Substitutions in an antibody Fv against SSA_0709

A helical arginine stood out in the binding site of the bacterial UPF0213 protein SSA_0709, where it met two heavy-chain loops of a designed antibody Fv. All structures and binding outcomes here were computed, and none was tested experimentally.

Target: MENKAYMYVLECGDGSLYTGYTTDVQARLKKHQAGKGAKYTRARLPVTLLYQEEHPSKPAAMSAEALFKKKTRQAKLAYIKERTQNA

Starting Fv: VH: QVQLQQSGPRLVRPSQTLSLTCAISGDSVSAEYAQWSWIRQSPSRGLEWLGRTRFKGSWENKYAVSVESRITVNPDTSRNQFTLQLNSVTPEDTALYYCARLLIPDEDLSEDGYWGQGTLVTVSS VL: QSALTQPASVSGSPGQSITISCTGTSSDVRAFDTVHWYQQHPDKAPKVLLYEVSKRASGVSSRFSGSKSGNTASLTISGLQAEDQADYHCQSFIRGLGYVFGGGTKLTVL

Folding the sequences together gives this model.
Amino acid sequence: MENKAYMYVLECGDGSLYTGYTTDVQARLKKHQAGKGAKYTRARLPVTLLYQEEHPSKPAAMSAEALFKKKTRQAKLAYIKERTQNA
Amino acid sequence: QVQLQQSGPRLVRPSQTLSLTCAISGDSVSAEYAQWSWIRQSPSRGLEWLGRTRFKGSWENKYAVSVESRITVNPDTSRNQFTLQLNSVTPEDTALYYCARLLIPDEDLSEDGYWGQGTLVTVSS
Amino acid sequence: QSALTQPASVSGSPGQSITISCTGTSSDVRAFDTVHWYQQHPDKAPKVLLYEVSKRASGVSSRFSGSKSGNTASLTISGLQAEDQADYHCQSFIRGLGYVFGGGTKLTVL
């Protein structure tokens, strides 16, 4: 059993979405907020955590990230809304 | 598809409140993916973003610093529209006013923006 | 005065290439990763041409390209055509200021 991993989504200062994966969402978020994350987010500070989901492995989180990135903005936000509402 | 239709007076006297309405068809003002903006254009200042409203669990507004003391952007879900109110206008507020759902980039994919037809508002006594 | 500076006008002949610049007045070069370009024909609303420096909006010709260097973003139009005659606006997101537009550039096709 490997460490769990997360797919996560940030909302940037210009309203855009950034998707990533990590084993530690809070640590990664702090790097982004300090301007030490990705080039994309450094240009669009401040950033806030919009969504995260847990996966059983790093490959599973990376696959989820790849599929999520193929969605349009509207579809990404619909996906998040569905997962953050109790059914 | 998505269309924005503007309405409102074309002449406003100094010190009064400028009020414009943007009616939305083909989309919902409460759609969580959208941000609904007002932009104005004048020969001296070019295009100038004024502010926006959006729904994200609740209504959230953001305004340009230059007008934040005078501006209100209000959604109206029952009429599927949003309004601009700009208080205490002067001749400097004379401009062509647009409503828009601005393009918001996505790291991976982006969607198109949509603009209203524009309303020329003159502030004069 | 806008935090983004554009030349007031640029001209070119059909078939030529022209470049329109958009220069930040702040030292934060990161703002230039968020530059969008709008095309505006007379009596029409602006339309996104390029976003995030170099990405073309849906349906936009490959004759339109974008780049940046330091605090300057550039829109290049190759194979200039009469219908390219329009106003061109750059726009960026700047932390603390929000969305900021340049002053606009009038392109004349001679």
């Amino acid at each position: 059993m490997e460490n769990k991993a997360y797919m996560y989504v940030l909302e940037c200062g210009d309203g855009s979405l950034y998707t990533g994966y990590t084993t530690d969402v809070q640590a990664r978020l702090k790097k982004h907020q300090a301007g030490k994350g990705a080039k994309y987010t450094r240009a669009r500070l401040p950033v806030t955590l919009l969504y995260q989901e847990e996966h059983p492995s790093k490959p599973a989180a990376m696959s989820a990230e790849a599929l999520f990135k193929k969605k349009t903005r509207q579809a990404k936000l619909a996906y998040i809304k569905e997962r953050t509402q109790n059914a | 598809q998505v269309q924005l239709q503007q309405s409102g007076p074309r002449l406003v006297r100094p010190s009064q409140t400028l009020s414009l309405t943007c009616a939305i068809s083909g989309d919902s003002v409460s759609a969580e993916y959208a941000q609904w903006s007002w932009i104005r254009q004048s020969p001296s200042r070019g295009l100038e973003w004024l502010g926006r409203t959006r729904f994200k669990g609740s209504w959230e507004n953001k305004y340009a610093v230059s007008v934040e003391s005078r501006i209100t952007v209000n959604p109206d879900t029952s009429r599927n529209q949003f309004t601009l109110q700009l208080n205490s206008v002067t001749p400097e507020d004379t401009a062509l006013y647009y409503c828009a759902r601005l393009l918001i980039p996505d790291e991976d994919l982006s969607e198109d923006g949509y603009w209203g037809q524009g309303t020329l508002v003159t502030v004069s006594s | 005065q806008s935090a983004l500076t554009q030349p007031a006008s640029v001209s070119g002949s059909p078939g030529q290439s022209i470049t329109i610049s958009c220069t930040g007045t702040s030292s934060d070069v990161r703002a230039f990763d968020t530059v969008h370009w709008y095309q505006q024909h007379p009596d029409k609303a602006p339309k996104v041409l390029l976003y995030e420096v170099s990405k073309r909006a849906s349906g936009v010709s490959s004759r339109f390209s974008g780049s940046k260097s330091g605090n300057t973003a550039s829109l290049t139009i190759s194979g200039l055509q009469a219908e390219d005659q329009a106003d061109y606006h750059c726009q960026s997101f700047i932390r603390g200021l929000g969305y900021v537009f340049g002053g606009g550039t009038k392109l004349t096709v001679l």

Numbering is sequential along each chain. H: and L: mark the binder's heavy and light chains, and unprefixed residues, such as that arginine, R73, are the target's. Each step was compared with the parent sequence, the best design so far, and its substitutions were carried forward only where stated.

Step 1 changed E to Y at position L:52, in CDR-L2, where glutamate had a hydrogen bond to Y40 and a salt bridge with R44. Set against the parent sequence, the variant's predicted binding was about the same. Tyrosine hydrogen-bonded to D14 and Y40 and rested against R44, perhaps offsetting the lost charge pair.

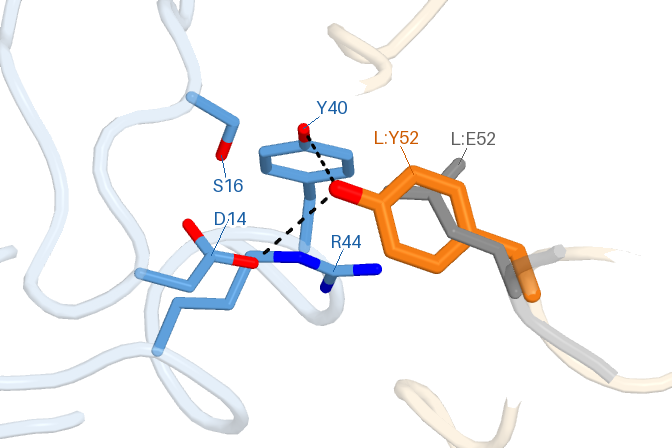
E to Y at L:52 near D14, Y40 and R44, with the old side chain gray, the new one orange and target residues blue. The close-ups each come from a single predicted structure, whose polar contacts are dashed; only those that persist from model to model count as bonds in the text.

Step 2 changed F to E at position L:93, in CDR-L3, whose ring lay against G13 and D14. The modeled interaction lost much of its strength. The variant could not be placed reliably, but exchanging an aromatic surface for an acid beside D14 was a plausible cause.

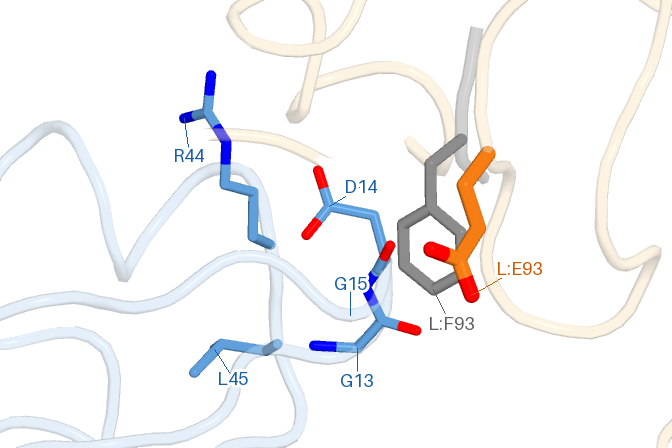
F to E at L:93, overlaid on the parent pose near G13, D14 and R44.

Step 3 changed E to D at position H:107, in CDR-H3, and R to E at position L:95, in CDR-L3. The glutamate had backbone hydrogen bonds with L17 and Y40, contact with Y18 and a salt bridge with K69; the arginine covered L45 and P46. Predicted recognition improved, and both substitutions were kept. H:D107 only grazed the old partners, L:E95 retained L45, and neighboring H:D106 reached L17. These contacts did not readily explain the gain.

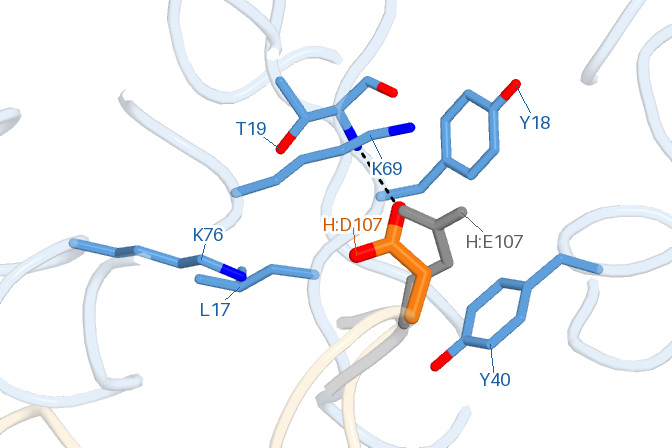
E to D at H:107, with L17, Y18, Y40 and K69.

Step 4 changed E to D at position H:32, in CDR-H1, and P to V at position H:105, in CDR-H3. The glutamate paired with K81, while the proline skimmed S16 and Y40. For computed binding the pair was beneficial, and it entered the parent sequence. H:D32 met L77, the H:V105 backbone hydrogen-bonded to Y40, and new hydrogen bonds elsewhere reached G13, D14 and T19. Removing proline may have let the loop settle, though neither substitution was tested alone.

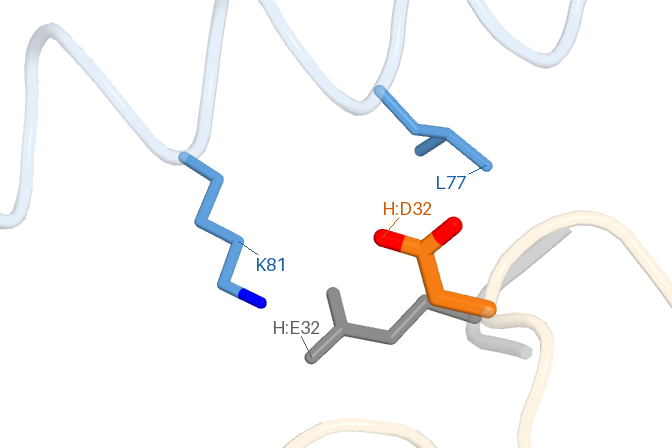
E to D at H:32, with L77 and K81.

Step 5 changed Q to N at position H:35, in CDR-H1, and D to Y at position H:106. The glutamine hydrogen-bonded to the D14 backbone; the aspartate by now did so to the L17 backbone and formed a salt bridge with R73. The Fv ended up a weaker predicted binder. The shorter asparagine made no lasting contact, and tyrosine still touched L17 and R73 but could not pair charges. Either loss could have mattered.

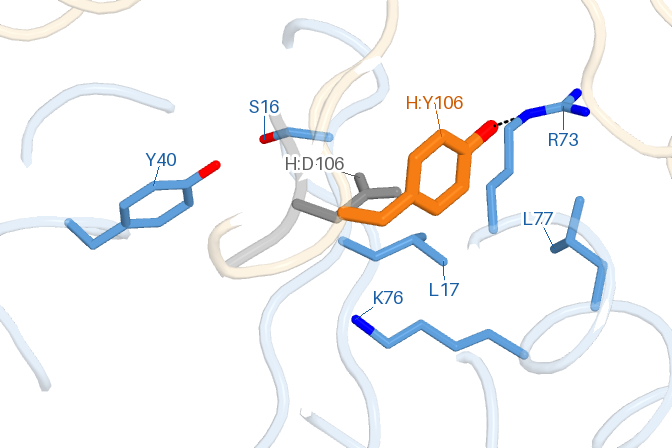
D to Y at H:106, with L17, R73 and K76.

Step 6 changed K to H at position H:56, a CDR-H2 salt-bridge partner of E11, and E to K at position L:95, then lying against L45 and P46. Modeled binding went down. Histidine hardly reached E11, and lysine kept only L45. The missing salt bridge was a likely contributor, though it was not isolated.

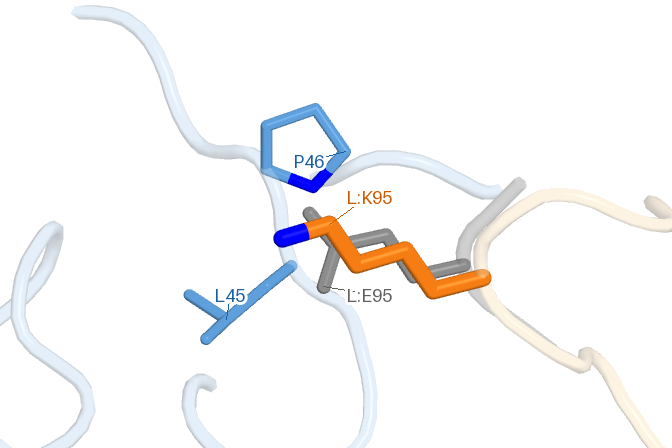
E to K at L:95, with L45 and P46.

Step 7 changed Y to E at position H:33, in CDR-H1, which leaned on R73 and Q74 and hydrogen-bonded to R73 through its backbone. Predicted binding was far inferior to that of the parent sequence. Glutamate touched L77 but sat close to E11, suggesting charge repulsion on top of lost packing.

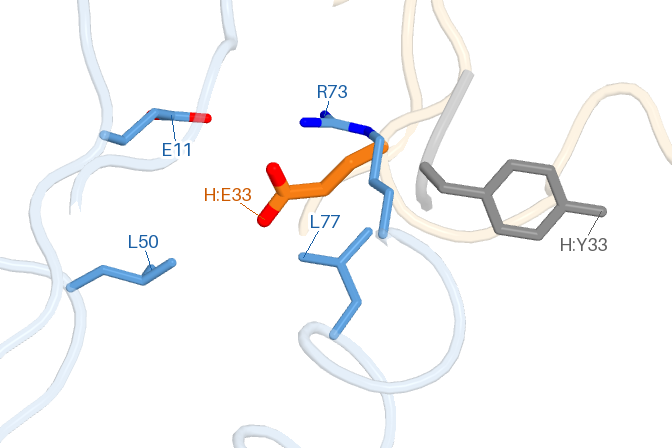
Y to E at H:33, with the parent overlaid on the variant's pose near E11, R73 and L77.

Step 8 changed E to R at position L:95, where glutamate contacted L45 and P46. The computed interaction gained strength, and arginine rejoined the parent sequence. It touched the same residues, so contacts did not explain the preference. The result did suggest that step 3 had succeeded despite its light-chain substitution.

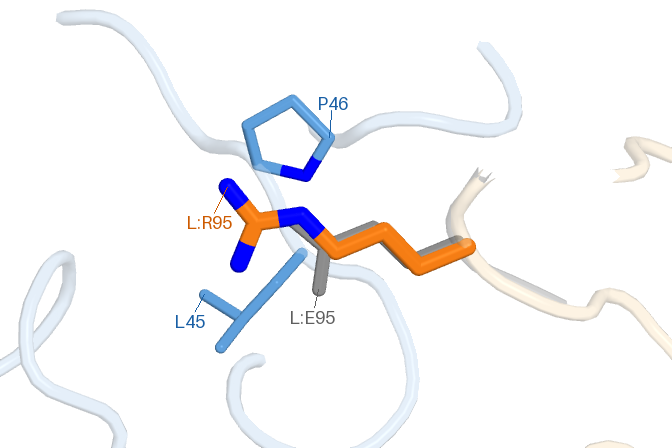
E to R at L:95, with L45 and P46.

Step 9 changed D to L at position H:106, the partner of L17 and R73, and L to D at position H:109, which rested on K70 from the same loop. Predicted recognition was much poorer. No dependable pose emerged; losing the salt bridge to R73 was one possible reason.

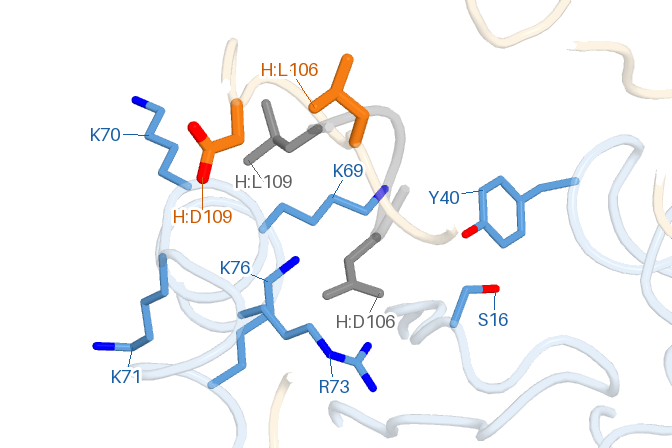
D to L at H:106 and L to D at H:109, overlaid on the parent pose near K70, R73 and K76.

Step 10 changed D to G at position H:32, which touched L77, and R to E at position L:95, over L45 and P46. The pair was detrimental to modeled binding. Glycine nearly lost L77, while glutamate kept both contacts. Undoing step 8 could have accounted for the decline, leaving glycine's share uncertain.

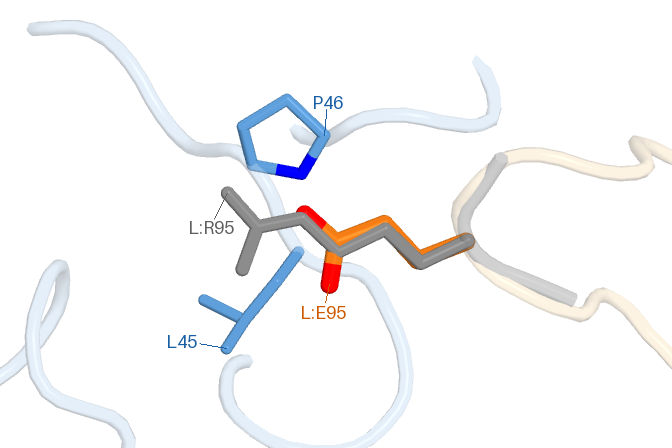
R to E at L:95, with L45 and P46.

Step 11 changed L to Q at position H:109, against K70, and F to K at position L:93, against G13, D14 and R44. The result was a weaker binder in the prediction. Glutamine only brushed K69, K70 and K71, and lysine retained just D14. Together with step 2, this hinted that the ring suited that patch better than either charge.

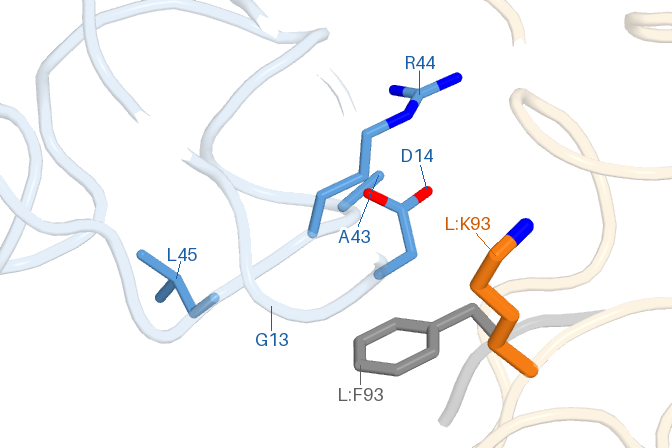
F to K at L:93, with G13, D14 and R44.

Step 12 changed R to K at position L:30, in CDR-L1, where arginine lay against the like-charged R42. Computed binding essentially stayed put. Lysine had no persistent contact, so lost packing and relieved repulsion may have canceled.

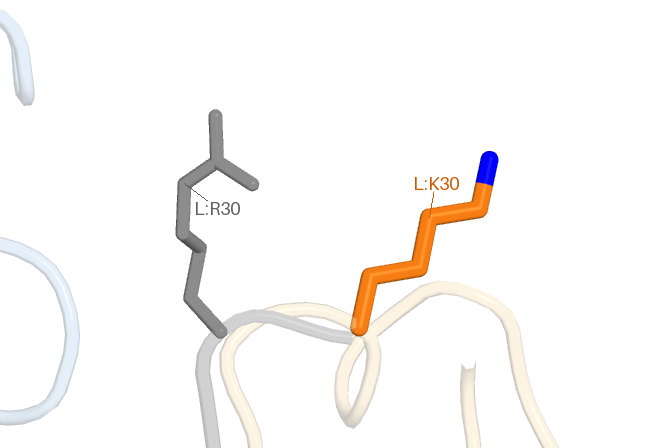
R to K at L:30, with the parent overlaid on the variant's pose and no target residue near enough to draw.

Step 13 changed Y to M at position H:33, where tyrosine still leaned on R73 and Q74. Predicted binding was superior, and the variant became the parent sequence. Methionine kept the backbone hydrogen bond to R73 and nestled against E11, L50 and L77. A flexible, uncharged chain probably suited the leucines without repelling E11.

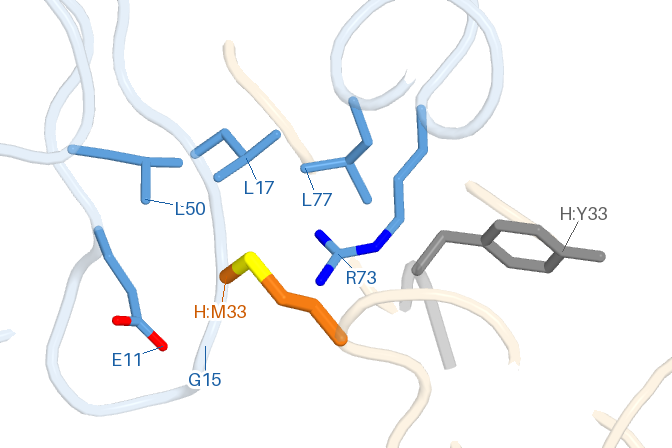
Y to M at H:33, with the parent overlaid on the variant's pose near E11, L50, R73 and L77.

Step 14 changed D to G at position H:107 and T to D at position L:34, in CDR-L1. The aspartate by then hydrogen-bonded to L17 and T19, touched Y18 and K69, and paired with K76; the threonine lay against A43 and R44. The modeled interaction lost strength. The pose shifted, glycine held no stable contact, and L:D34 scarcely met R44. Loss of the aspartate's network probably contributed.

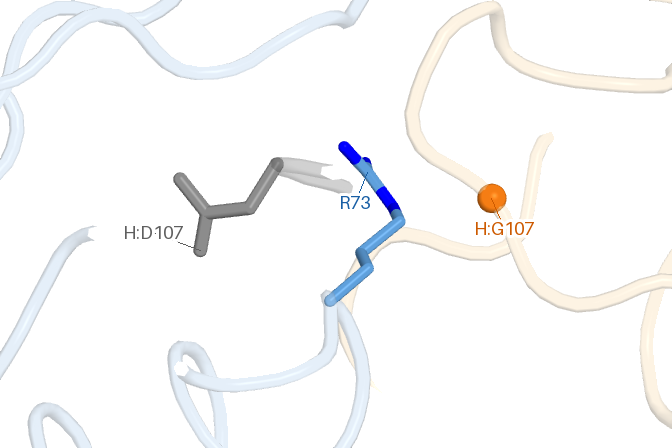
D to G at H:107, with the parent overlaid on the variant's pose near R73.

Step 15 changed D to E at position H:107, within that same network around T19 and K76. Recognition was predicted to be far poorer. Glutamate engaged Y18 and Y40 but gave up L17, T19, K69 and K76. Since the charge was unchanged, the extra methylene apparently spoiled the fit.

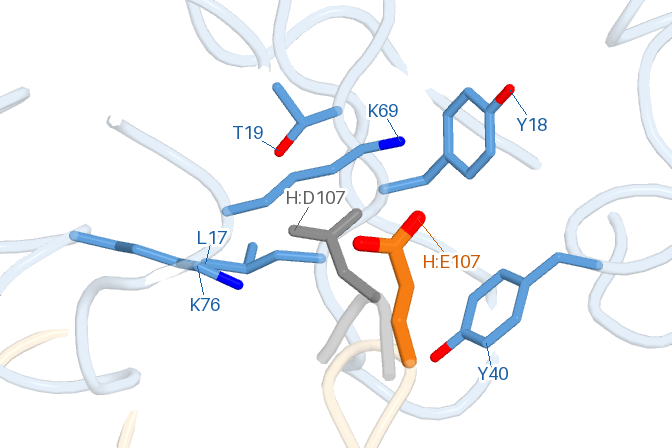
D to E at H:107, with L17, Y18, T19, Y40 and K76.

Step 16 changed R to H at position L:30, against R42, and T to I at position L:34, against A43 and R44. The pair was strongly detrimental to computed binding. Histidine hydrogen-bonded to R42 and touched A43, while isoleucine kept only R44. These modest changes did not explain so large a drop.

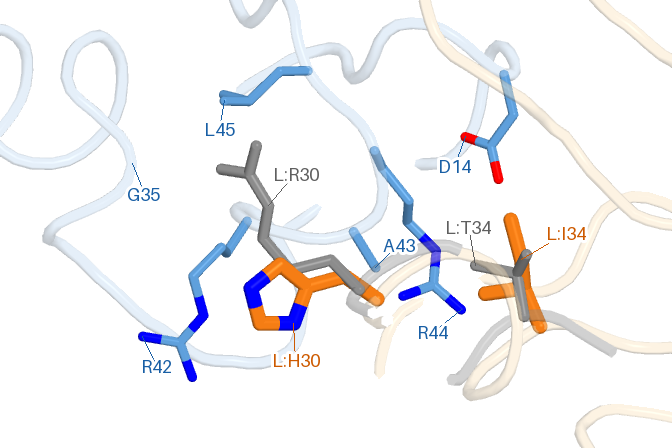
R to H at L:30 and T to I at L:34, with R42, A43 and R44.

Step 17 changed L to R at position H:109, against K70, and Y to K at position L:99, in CDR-L3, which touched D14 and hydrogen-bonded to its backbone. The Fv ended up a stronger predicted binder, and both substitutions were kept. Arginine lay on T72, lysine only grazed D14, and H:E111 gained a hydrogen bond to the R73 backbone. A better-seated CDR-H3 may have outweighed the loss at D14, but neither substitution could be credited separately.

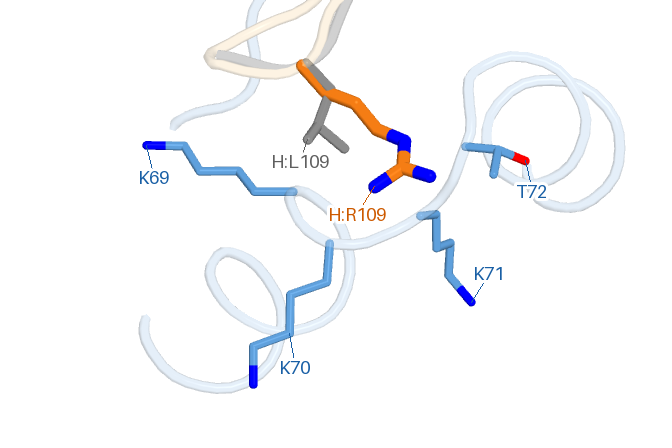
L to R at H:109, with K69, K70, K71 and T72.

Step 18 changed D to F at position H:106 and D to V at position H:107, the salt-bridge partners of R73 and K76 respectively. Predicted binding went down sharply. The pose was too uncertain to read, but nonpolar side chains presumably could not replace those charge pairs and hydrogen bonds.

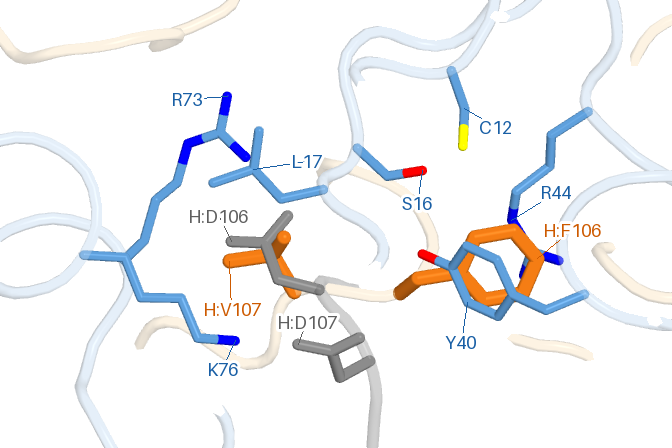
D to F at H:106 and D to V at H:107, overlaid on the parent pose near L17, R73 and K76.

The best design overall came from step 17. It carried H:D32, H:M33, H:V105, H:D107, H:R109 and L:K99, had a confidently modeled interface, and was predicted to bind far better than the starting Fv.

Final Fv: VH: QVQLQQSGPRLVRPSQTLSLTCAISGDSVSADMAQWSWIRQSPSRGLEWLGRTRFKGSWENKYAVSVESRITVNPDTSRNQFTLQLNSVTPEDTALYYCARLLIVDDDRSEDGYWGQGTLVTVSS VL: QSALTQPASVSGSPGQSITISCTGTSSDVRAFDTVHWYQQHPDKAPKVLLYEVSKRASGVSSRFSGSKSGNTASLTISGLQAEDQADYHCQSFIRGLGKVFGGGTKLTVL

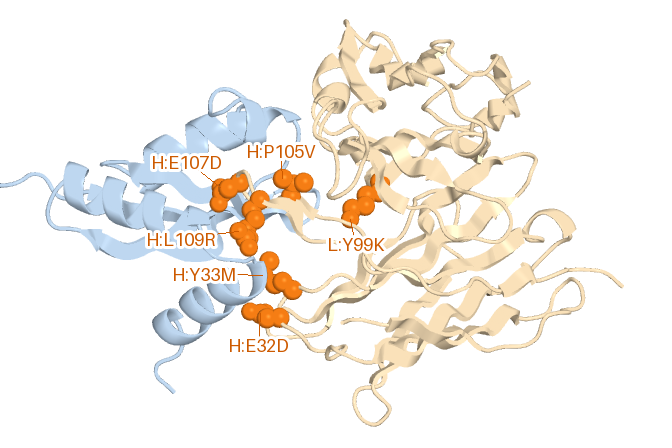
The final complex, with the target pale blue, the binder pale orange and side chains that differ from the start as orange spheres.

The predictions favored a pair of aspartates in CDR-H3: H:D106 facing L17 and R73, and H:D107 joining the strand at L17 and T19 while pairing with K76. They also favored uncharged methionine at H:33 against L50 and L77, an aromatic ring at L:93 over G13 and D14, and arginine at L:95 along L45 and P46. In the final model, H:R54 and H:K56 paired with E11, and L:T34 and L:E52 met R44, although tyrosine served about as well at L:52. Support for H:D32 with H:V105, and for H:R109 with L:K99, came only in pairs. The clearest things to avoid were an acid at H:33 or L:93 and the longer glutamate at H:107. Variants that replaced H:D106, H:K56 or L:T34 were also predicted to bind less well, though each carried a second substitution.